# Side-chain replacements in a nanobody against an IstB-like protein

The starting design was a 121-residue nanobody modelled against an IstB-like ATP-binding domain-containing protein from Micromonospora. It sat with CDR3 across the target's helices, strand and loops, supported by CDR2 and the framework.

Target sequence: MDIRNNDLGDLAREVMARHGIDPTTVPPRPAFNLADHLTEQAEATLAMLLPPRFRKADADLPQVREWVRRYLANPADCPGLLLLGPVGTGKSHAAFGALRRVVLESARRCRRMTYTVTSHPDFNAAMRPQPDDQHLRALADFQTVDLLVFDDLGAGKSSDWTEDTLYRLIDTRWANQLPTIATTNLDAQTLRDVVDERVVSRLSTSMQIGLKGTDRRRGVDQ

Starting nanobody: QVQLVESGGGLVQAGGSLRLSCAASGFTFSSYDMHWYRQAPGKEREWVAAILAKDGSAHYADSVKGRFTISRDNAKNTVYLQMNSLKPEDTAVYYCNVVLITPSGVLRDYWGQGTQVTVSA

Co-folded model of the target and the binder:
């Protein structure tokens, strides 16, 4: 489904009609405001990009909120964000929450930014060579957006080709001072074994946040 | 290839009028909102006007309301900015803008080269 930069007010009316709500019985929409328009556009884009589970994600953790504050103050002087921890500890919620807060606050301030999300398996799939070179245009997008979320780093099968392609992405973003938010289930040592050491080296300059869930199943000190 | 080409700028005395045009190609023009922005020397680019694809409704920054009129001709793939009662403060490079989504899900701004408007006292 191709989502376009069309009038979000039409989408809202369609949703109301689908649920049996008569638009004429609701208050008139507020007068047009550019910040509100950009915010609605950003909400629609985030809803398209984010998995349904994370459409309401937020930057709940103090360290993630601090990263968001640094990014909004000066993106070029903001490190990447690396979220590590076992499955189920809220890494993706934190990553997508950081993205959402940055994007929506930028829109409220009438500051445009480019952004997208991918995962390690999705990135590998998108980079498969195509006759029309669509993979090169996709790589250029991942390399040049102001903020990239790279979820599930270390997932999927590796080859020399996939490792080199990932390194090209990460190195280009690092060299151009474009922050990447990455999540991984792996600890740092295992990540070095599974993912190209050069990628890990570049990501080592990130703000690193280890996440631990509440593990009440075993009573083990976390 | 997305292309936006502005024209119609020039030098005009305060109180005068100019009409800017932006010819668009490389996308389905009628499906997208079109915007005008401007940038004065040493200042940030600021939003001026928008015309929505849905219903053709026009919207303006407070500084230009009542003086500027945005319109579009979908048959010609062209958006216009009629500027009346021009003030020296309107002096700027004027840019046409559209936001498109790439196959990778990125919203990207596309800009024309801009057209200079200079309003003398």
């Amino acid at each position: 489904m191709d989502i376009r930069n069309n009038d979000l007010g039409d989408l809202a009316r369609e949703v109301m009609a689908r649920h049996g709500i008569d638009p004429t019985t609701v208050p008139p929409r507020p007068a047009f405001n550019l910040a509100d328009h950009l915010t609605e556009q950003a909400e629609a884009t985030l809803a398209m990009l984010l998995p349904p589970r994370f459409r309401k994600a937020d930057a709940d953790l103090p360290q993630v909120r601090e990263w968001v504050r640094r990014y909004l103050a000066n993106p070029a002087d903001c490190p990447g964000l690396l979220l590590l921890g076992p499955v189920g500890t809220g890494k993706s919620h934190a990553a997508f929450g950081a993205l959402r807060r940055v994007v929506l606050e930028s829109a409220r301030r009438c500051r445009r930014m480019t952004y997208t999300v991918t995962s390690h398996p999705d990135f590998n799939a998108a980079m498969r060579p195509q006759p029309d070179d669509q993979h090169l245009r996709a790589l250029a997008d991942f390399q040049t957006v102001d903020l990239l979320v790279f979820d599930d780093l270390g997932a999927g099968k590796s080859s020399d080709w996939t490792e080199d392609t990932l390194y090209r992405l990460i190195d280009t973003r690092w060299a151009n001072q474009l922050p990447t938010i990455a999540t991984t289930n792996l600890d740092a040592q295992t990540l070095r074994d599974v993912v190209d050491e050069r990628v890990v080296s570049r990501l080592s300059t990130s703000m690193q946040i280890g996440l631990k869930g509440t593990d009440r199943r075993r009573g083990v000190d976390q | 290839q997305v292309q936006l080409v502005e024209s119609g700028g020039g030098l005009v005395q305060a109180g005068g009028s100019l009409r800017l045009s932006c010819a668009a190609s490389g996308f389905t023009f009628s499906s997208y909102d079109m915007h005008w922005y401007r940038q004065a020397p040493g200042k940030e680019r600021e939003w001026v006007a928008a015309i929505l694809a849905k219903d053709g409704s026009a919207h303006y920054a407070d500084s230009v309301k009542g003086r500027f009129t945005i319109s579009r001709d979908n048959a010609k793939n062209t958006v216009y900015l009629q500027m009346n009662s021009l003030k020296p403060e309107d002096t700027a490079v004027y840019y046409c803008n559209v936001v498109l989504i790439t196959p990778s899900g990125v919203l990207r701004d596309y800009w024309g080269q801009g057209t200079q408007v200079t309003v003398s006292a």

Numbering runs sequentially along each chain and follows no antibody scheme. Nothing here was measured: the structures were predicted, and the binding outcomes inferred from them.

In CDR3, T102, S104, V106 and R108 gathered around target D141, while I101 and L107 rested on the target helix carrying Q41, T45 and M48. Binder Y37 and D109 held target R112. Binder W47 and H59 leaned on target F32, and binder K54 sat near the like charge of target R13. Each mutant was compared with the reference, meaning the best design up to that point.

## 1. V to D at position 99 and R to H at position 108

In CDR3, V99 only grazed target Q41 and R112, while R108 formed a salt bridge with target D141 and a hydrogen bond to T144. The double replacement greatly boosted predicted affinity, and this mutant became the reference.

D99 formed a salt bridge with target R112, which binder D109 released, and H108 made little contact. The pose shifted, adding hydrogen bonds from binder D33 to target Q41 and binder N97 to target R112, and bringing binder L52 against target H37. The new charge pair plausibly helped, but this comparison could not separate the replacements.

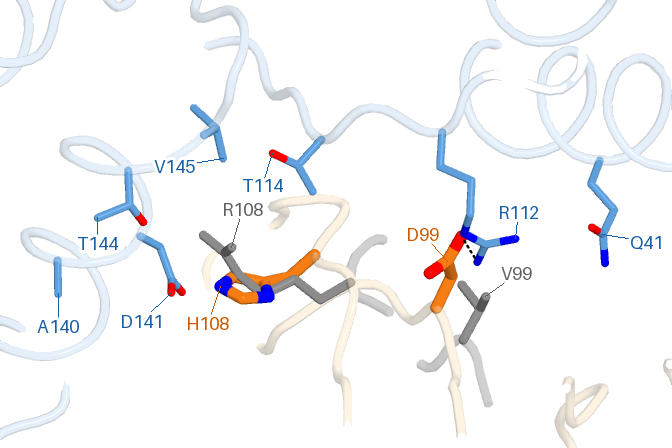
V to D at position 99 and R to H at position 108, with old side chains gray, new ones orange, and target residues including R112, D141 and T144 blue. The close-ups each come from a single predicted structure, whose polar contacts are dashed; the text goes by what most predictions agree on, which may be fewer bonds.

## 2. D to N at position 99

Binder D99, the partner of target R112, was exchanged for its neutral amide counterpart. When this replacement entered the reference, predicted binding was sharply weakened.

N99 hardly reached the arginine, which paired with binder D109 again. Since D and N are nearly the same size, the result suggested that a negative charge mattered at this particular spot.

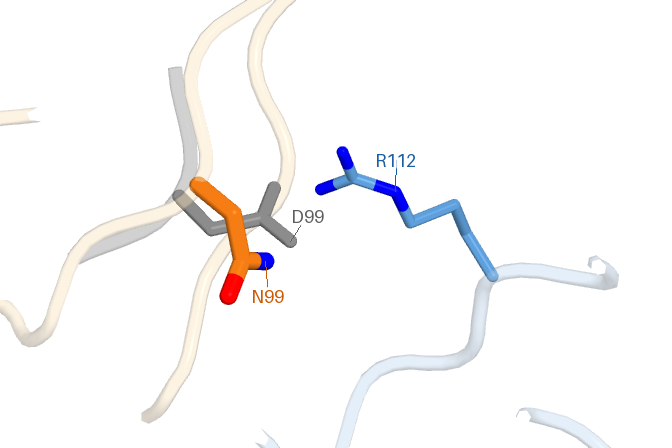
D to N at position 99, beside target R112.

## 3. V to T at position 106

V106 in CDR3 lay against target T116, D141, F142 and V145. Relative to the reference, the threonine mutant was predicted to bind better, and it was carried forward.

T106 kept most of that packing and added a hydrogen bond to target T116, while binder S104 took over the contact with target F142. Threonine has valine's shape with a hydroxyl in place of a methyl, which probably suited this partly polar patch.

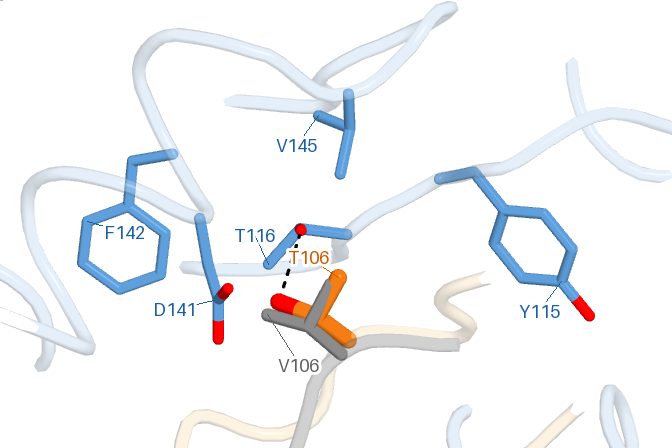
V to T at position 106, among target T116, D141, F142 and V145.

## 4. L to M at position 107

L107 in CDR3 rested on target T45 and Y115, its backbone hydrogen-bonded to that of Y115. The methionine form performed better than the reference in the prediction and took its place.

M107 had the same partners and backbone bond, so the contacts did not explain the gain. A flexible, unbranched chain may simply have fitted more comfortably between helix and strand.

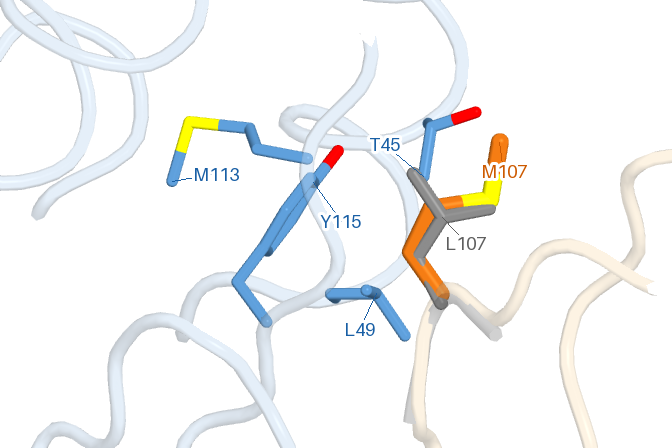
L to M at position 107, with target T45, L49, M113 and Y115.

## 5. D to N at position 99 and H to R at position 108

Binder D99 was paired with target R112, and binder H108 just brushed target T114 and D141. This mutant was predicted to be affinity-neutral, and the reference stayed.

N99 lay against target R112 without a salt bridge, while the restored R108 regained its salt bridge to target D141 and hydrogen bond to T144. A gain at one site may have offset a loss at the other.

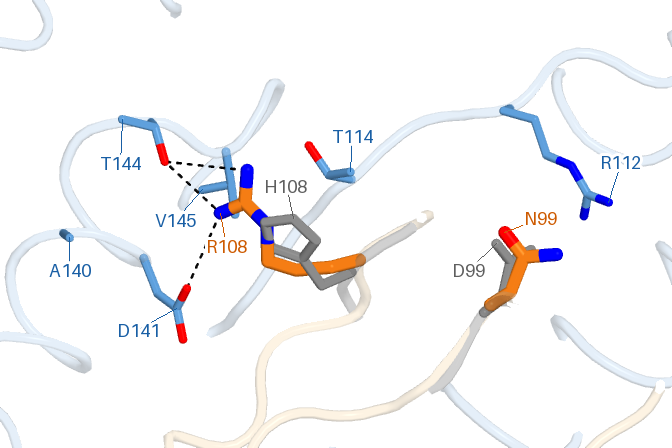
D to N at position 99 and H to R at position 108, with target R112, T114, D141 and T144.

## 6. D to N at position 99, alongside T106 and M107

Binder D99, still bridged to target R112, was now replaced alone in the updated reference. The replacement compromised predicted affinity and was dropped.

N99 made only glancing contact, and binder W111 came off target R112. Binder H108 gained a hydrogen bond to target D141, apparently too little to compensate. Read beside mutant 5, this suggested that R108 had covered for the missing charge pair there.

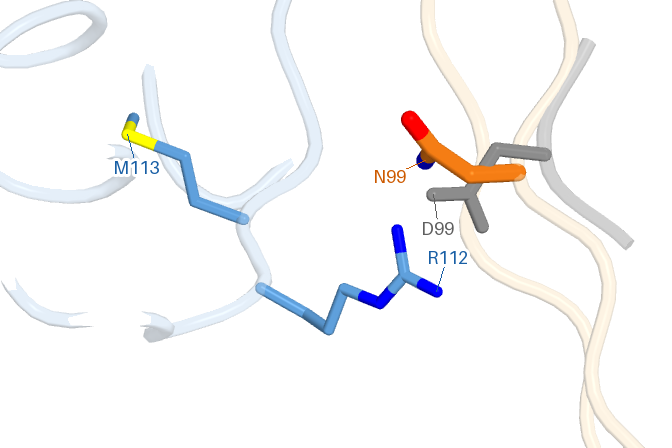
D to N at position 99, near target R112 and M113.

## 7. I to Y at position 101

I101 in CDR3 nestled against T45, M48 and L49 on a target helix. With tyrosine introduced there, modelled binding was much weaker than in the reference.

Y101 touched the same residues, but the pose moved, breaking the hydrogen bond from binder T106 to target T116 and costing binder S104 and W111 some packing. The ring was probably too bulky to fit without displacing its neighbours.

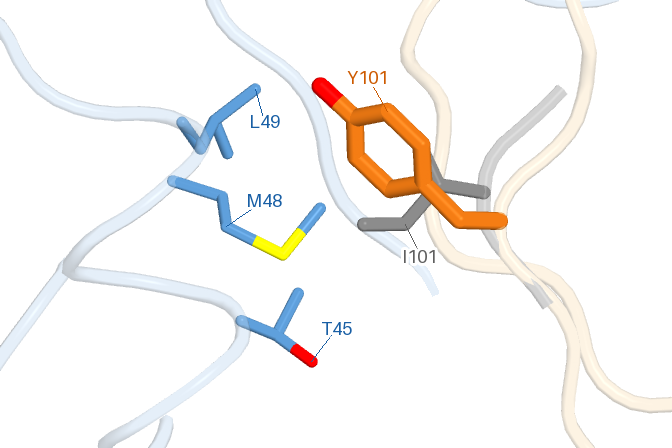
I to Y at position 101, against target T45, M48 and L49.

## 8. S to L at position 104 and D to E at position 109

In CDR3, S104 touched target A138 and F142 and hydrogen-bonded to D141, while D109 skimmed target R112 and T114. Relative to the reference, this mutant was expected to bind far worse.

L104 lay against target Q134, R137 and A138, and both it and binder T102 were left without hydrogen bonds to target D141, although binder T106 and H108 formed new ones. E109 reached target T114 but also approached the negative charge of target D146. Disturbed hydrogen bonding and repulsion could both have contributed.

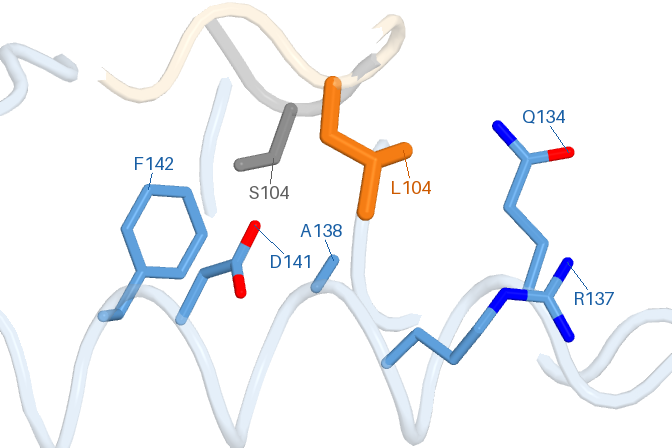
S to L at position 104, with target Q134, R137, A138, D141 and F142.

## 9. M to I at position 107

Binder M107 contacted target T45 and Y115 and shared a backbone hydrogen bond with the latter. The isoleucine form performed far worse than the reference in the prediction.

I107 kept those interactions and also reached target L49, while binder I101 lost touch with target T45. Branching next to the backbone may have crowded this shared surface, which would fit the predicted order of methionine, then leucine, then isoleucine.

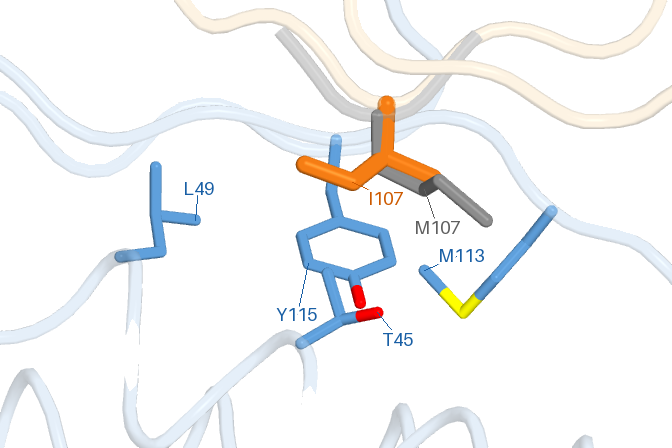
M to I at position 107, with target T45, L49, M113 and Y115.

## 10. I to V at position 101

Binder I101, which covered target T45, M48 and L49, was shortened by one carbon. The prediction classed this mutant as affinity-neutral, and isoleucine was retained.

V101 kept contact only with target M48. Full coverage of that helix therefore seemed dispensable, and the position appeared to tolerate a little less volume much better than an aromatic ring.

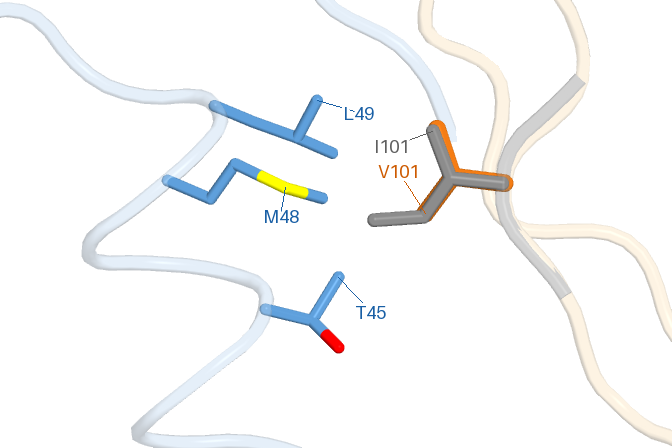
I to V at position 101, against target T45, M48 and L49.

## 11. S to L at position 104

Binder S104, hydrogen-bonded to target D141 and tucked against A138 and F142, was this time replaced alone. The replacement lowered computed affinity relative to the reference.

L104 again settled on target Q134, R137 and A138. Target D141 lost its hydrogen bonds from binder positions 104 and 102 while gaining one from binder T106, so a small hydroxyl group seemed the better match. The steeper fall in mutant 8 suggested that E109 had added its own penalty there.

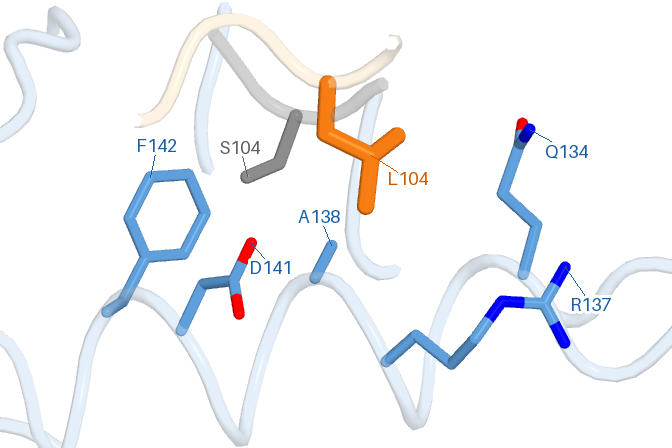
S to L at position 104, near target Q134, R137, A138, D141 and F142.

## 12. L to Y at position 52

L52 in CDR2 leaned on target H37. When tyrosine was put into the reference, predicted binding was greatly weakened.

Y52 contacted target F32 and H37 and hydrogen-bonded to the histidine, as did binder H35. However, binder D33 lost its hydrogen bond to that histidine, and binder Y37 lost its packing against target R112. The larger side chain may have disrupted better interactions than it created.

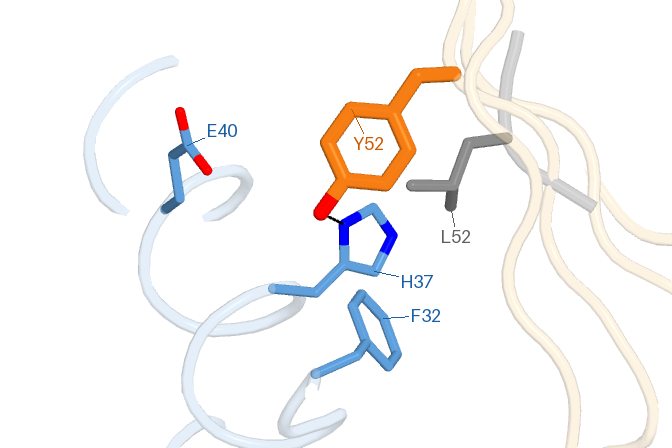
L to Y at position 52, with target F32, H37 and E40.

## 13. D to W at position 99 and P to Y at position 103

In CDR3, D99 held its salt bridge to target R112, and P103 scarcely met target Q134. Relative to the reference, the double mutant was predicted to bind worse.

W99 spread over target R112, M113 and T114, and Y103 rested on target Q134. The salt bridge disappeared, and framework residues Y37 and W111 lost their hold on the arginine. Added aromatic surface apparently could not replace that network, though neither replacement was tested alone.

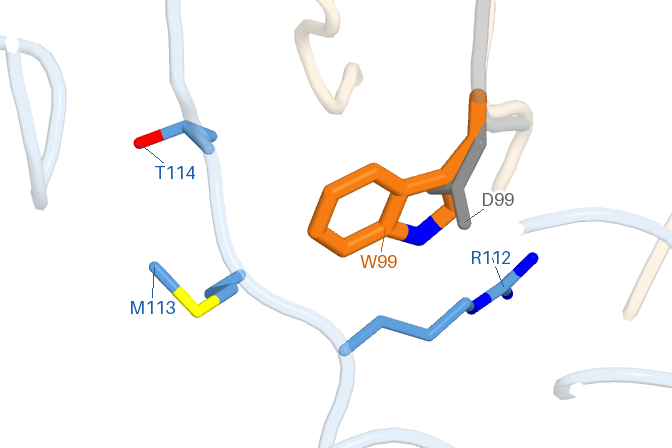
D to W at position 99, with target R112, M113 and T114.

## 14. N to H at position 97 and T to I at position 102

Both CDR3 residues made hydrogen bonds, N97 to target R112 and T102 to target D141. In the model, this form performed far worse than the reference.

H97 and I102 still touched their respective partners, but without hydrogen bonds. Covering charged groups while withdrawing their polar partners is generally costly and may explain the drop, although each replacement's share was unknown.

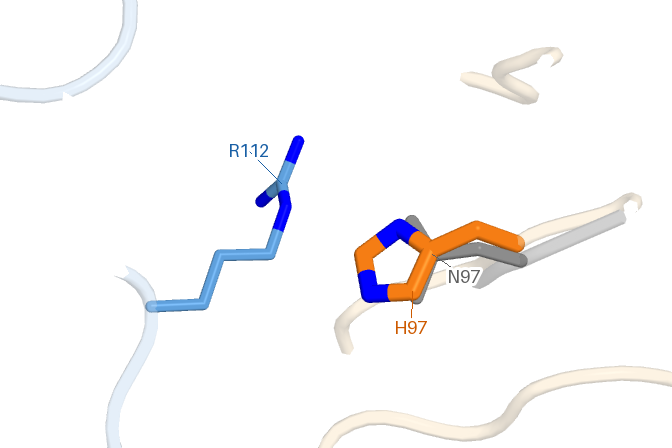
N to H at position 97, beside target R112.

## 15. G to H at position 105

G105 in CDR3 hydrogen-bonded through its backbone to target T116. The mutant came out affinity-neutral in the prediction, so glycine stayed.

H105 preserved that bond and added no steady contact. The position seemed to work through its main chain, leaving the histidine ring little to contribute.

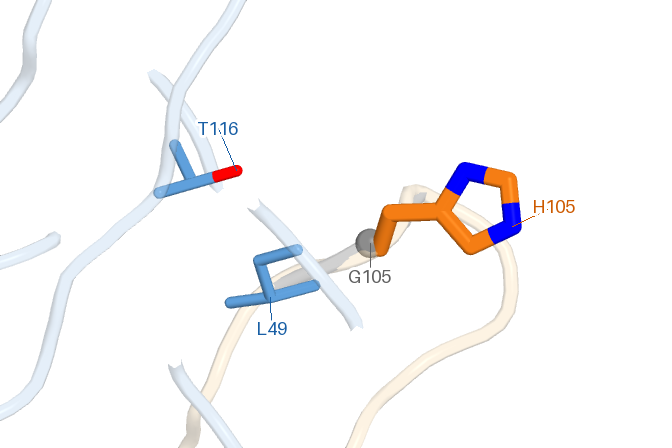
G to H at position 105, near target L49 and T116.

## 16. S to Y at position 57 and I to F at position 101

S57 in CDR2 had no lasting contact with the target, while binder I101 sat on target T45, M48 and L49. Together, the replacements severely compromised predicted affinity, and the reference stood.

The nanobody could not be placed reliably, so there were no contacts to interpret. A ring at position 101 was a reasonable suspect given mutant 7, but an effect of Y57 could not be excluded.

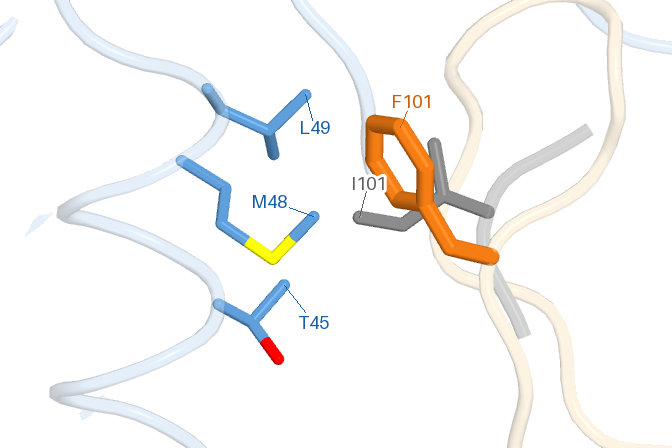
I to F at position 101, with target T45, M48 and L49.

## The final design and what the predictions favored

Mutant 4 was the best overall, carrying V to D at position 99, V to T at position 106, L to M at position 107 and R to H at position 108. Its interface was modelled with confidence, and it was predicted to bind far better than the starting design.

Final nanobody: QVQLVESGGGLVQAGGSLRLSCAASGFTFSSYDMHWYRQAPGKEREWVAAILAKDGSAHYADSVKGRFTISRDNAKNTVYLQMNSLKPEDTAVYYCNVDLITPSGTMHDYWGQGTQVTVSA

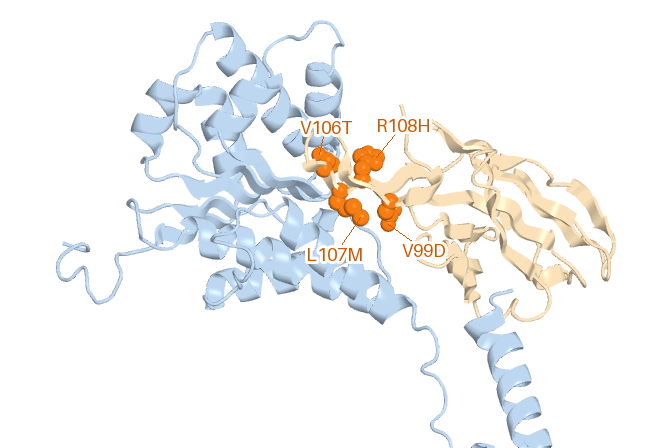
The final complex, with the target pale blue, the binder pale orange, and side chains that differ from the start as orange spheres.

The predictions favored a binder that surrounded two charged target residues with polar partners. Target R112 was best served by a negative charge at binder position 99, supported by N97, Y37 and W111. Target D141 was met by the small hydroxyl side chains of binder T102 and S104. Histidine at binder position 108 was never shown to help by itself, and arginine there appeared useful alongside N99.

Between those sites, CDR3 followed the target strand through backbone bonds at positions 105 and 107, with threonine favored at 106 and unbranched methionine at 107. Modest aliphatic side chains suited binder positions 101 (isoleucine or valine) and 52 (leucine), while 105 tolerated histidine.

The predictions argued against removing the charge at binder position 99, placing aromatic rings at 52 or 101, and using isoleucine at 107 or leucine at 104. Less directly, they also disfavored glutamate at 109, near target D146. Extra packing repeatedly failed to improve predicted binding when existing hydrogen bonds or salt bridges were lost along the way.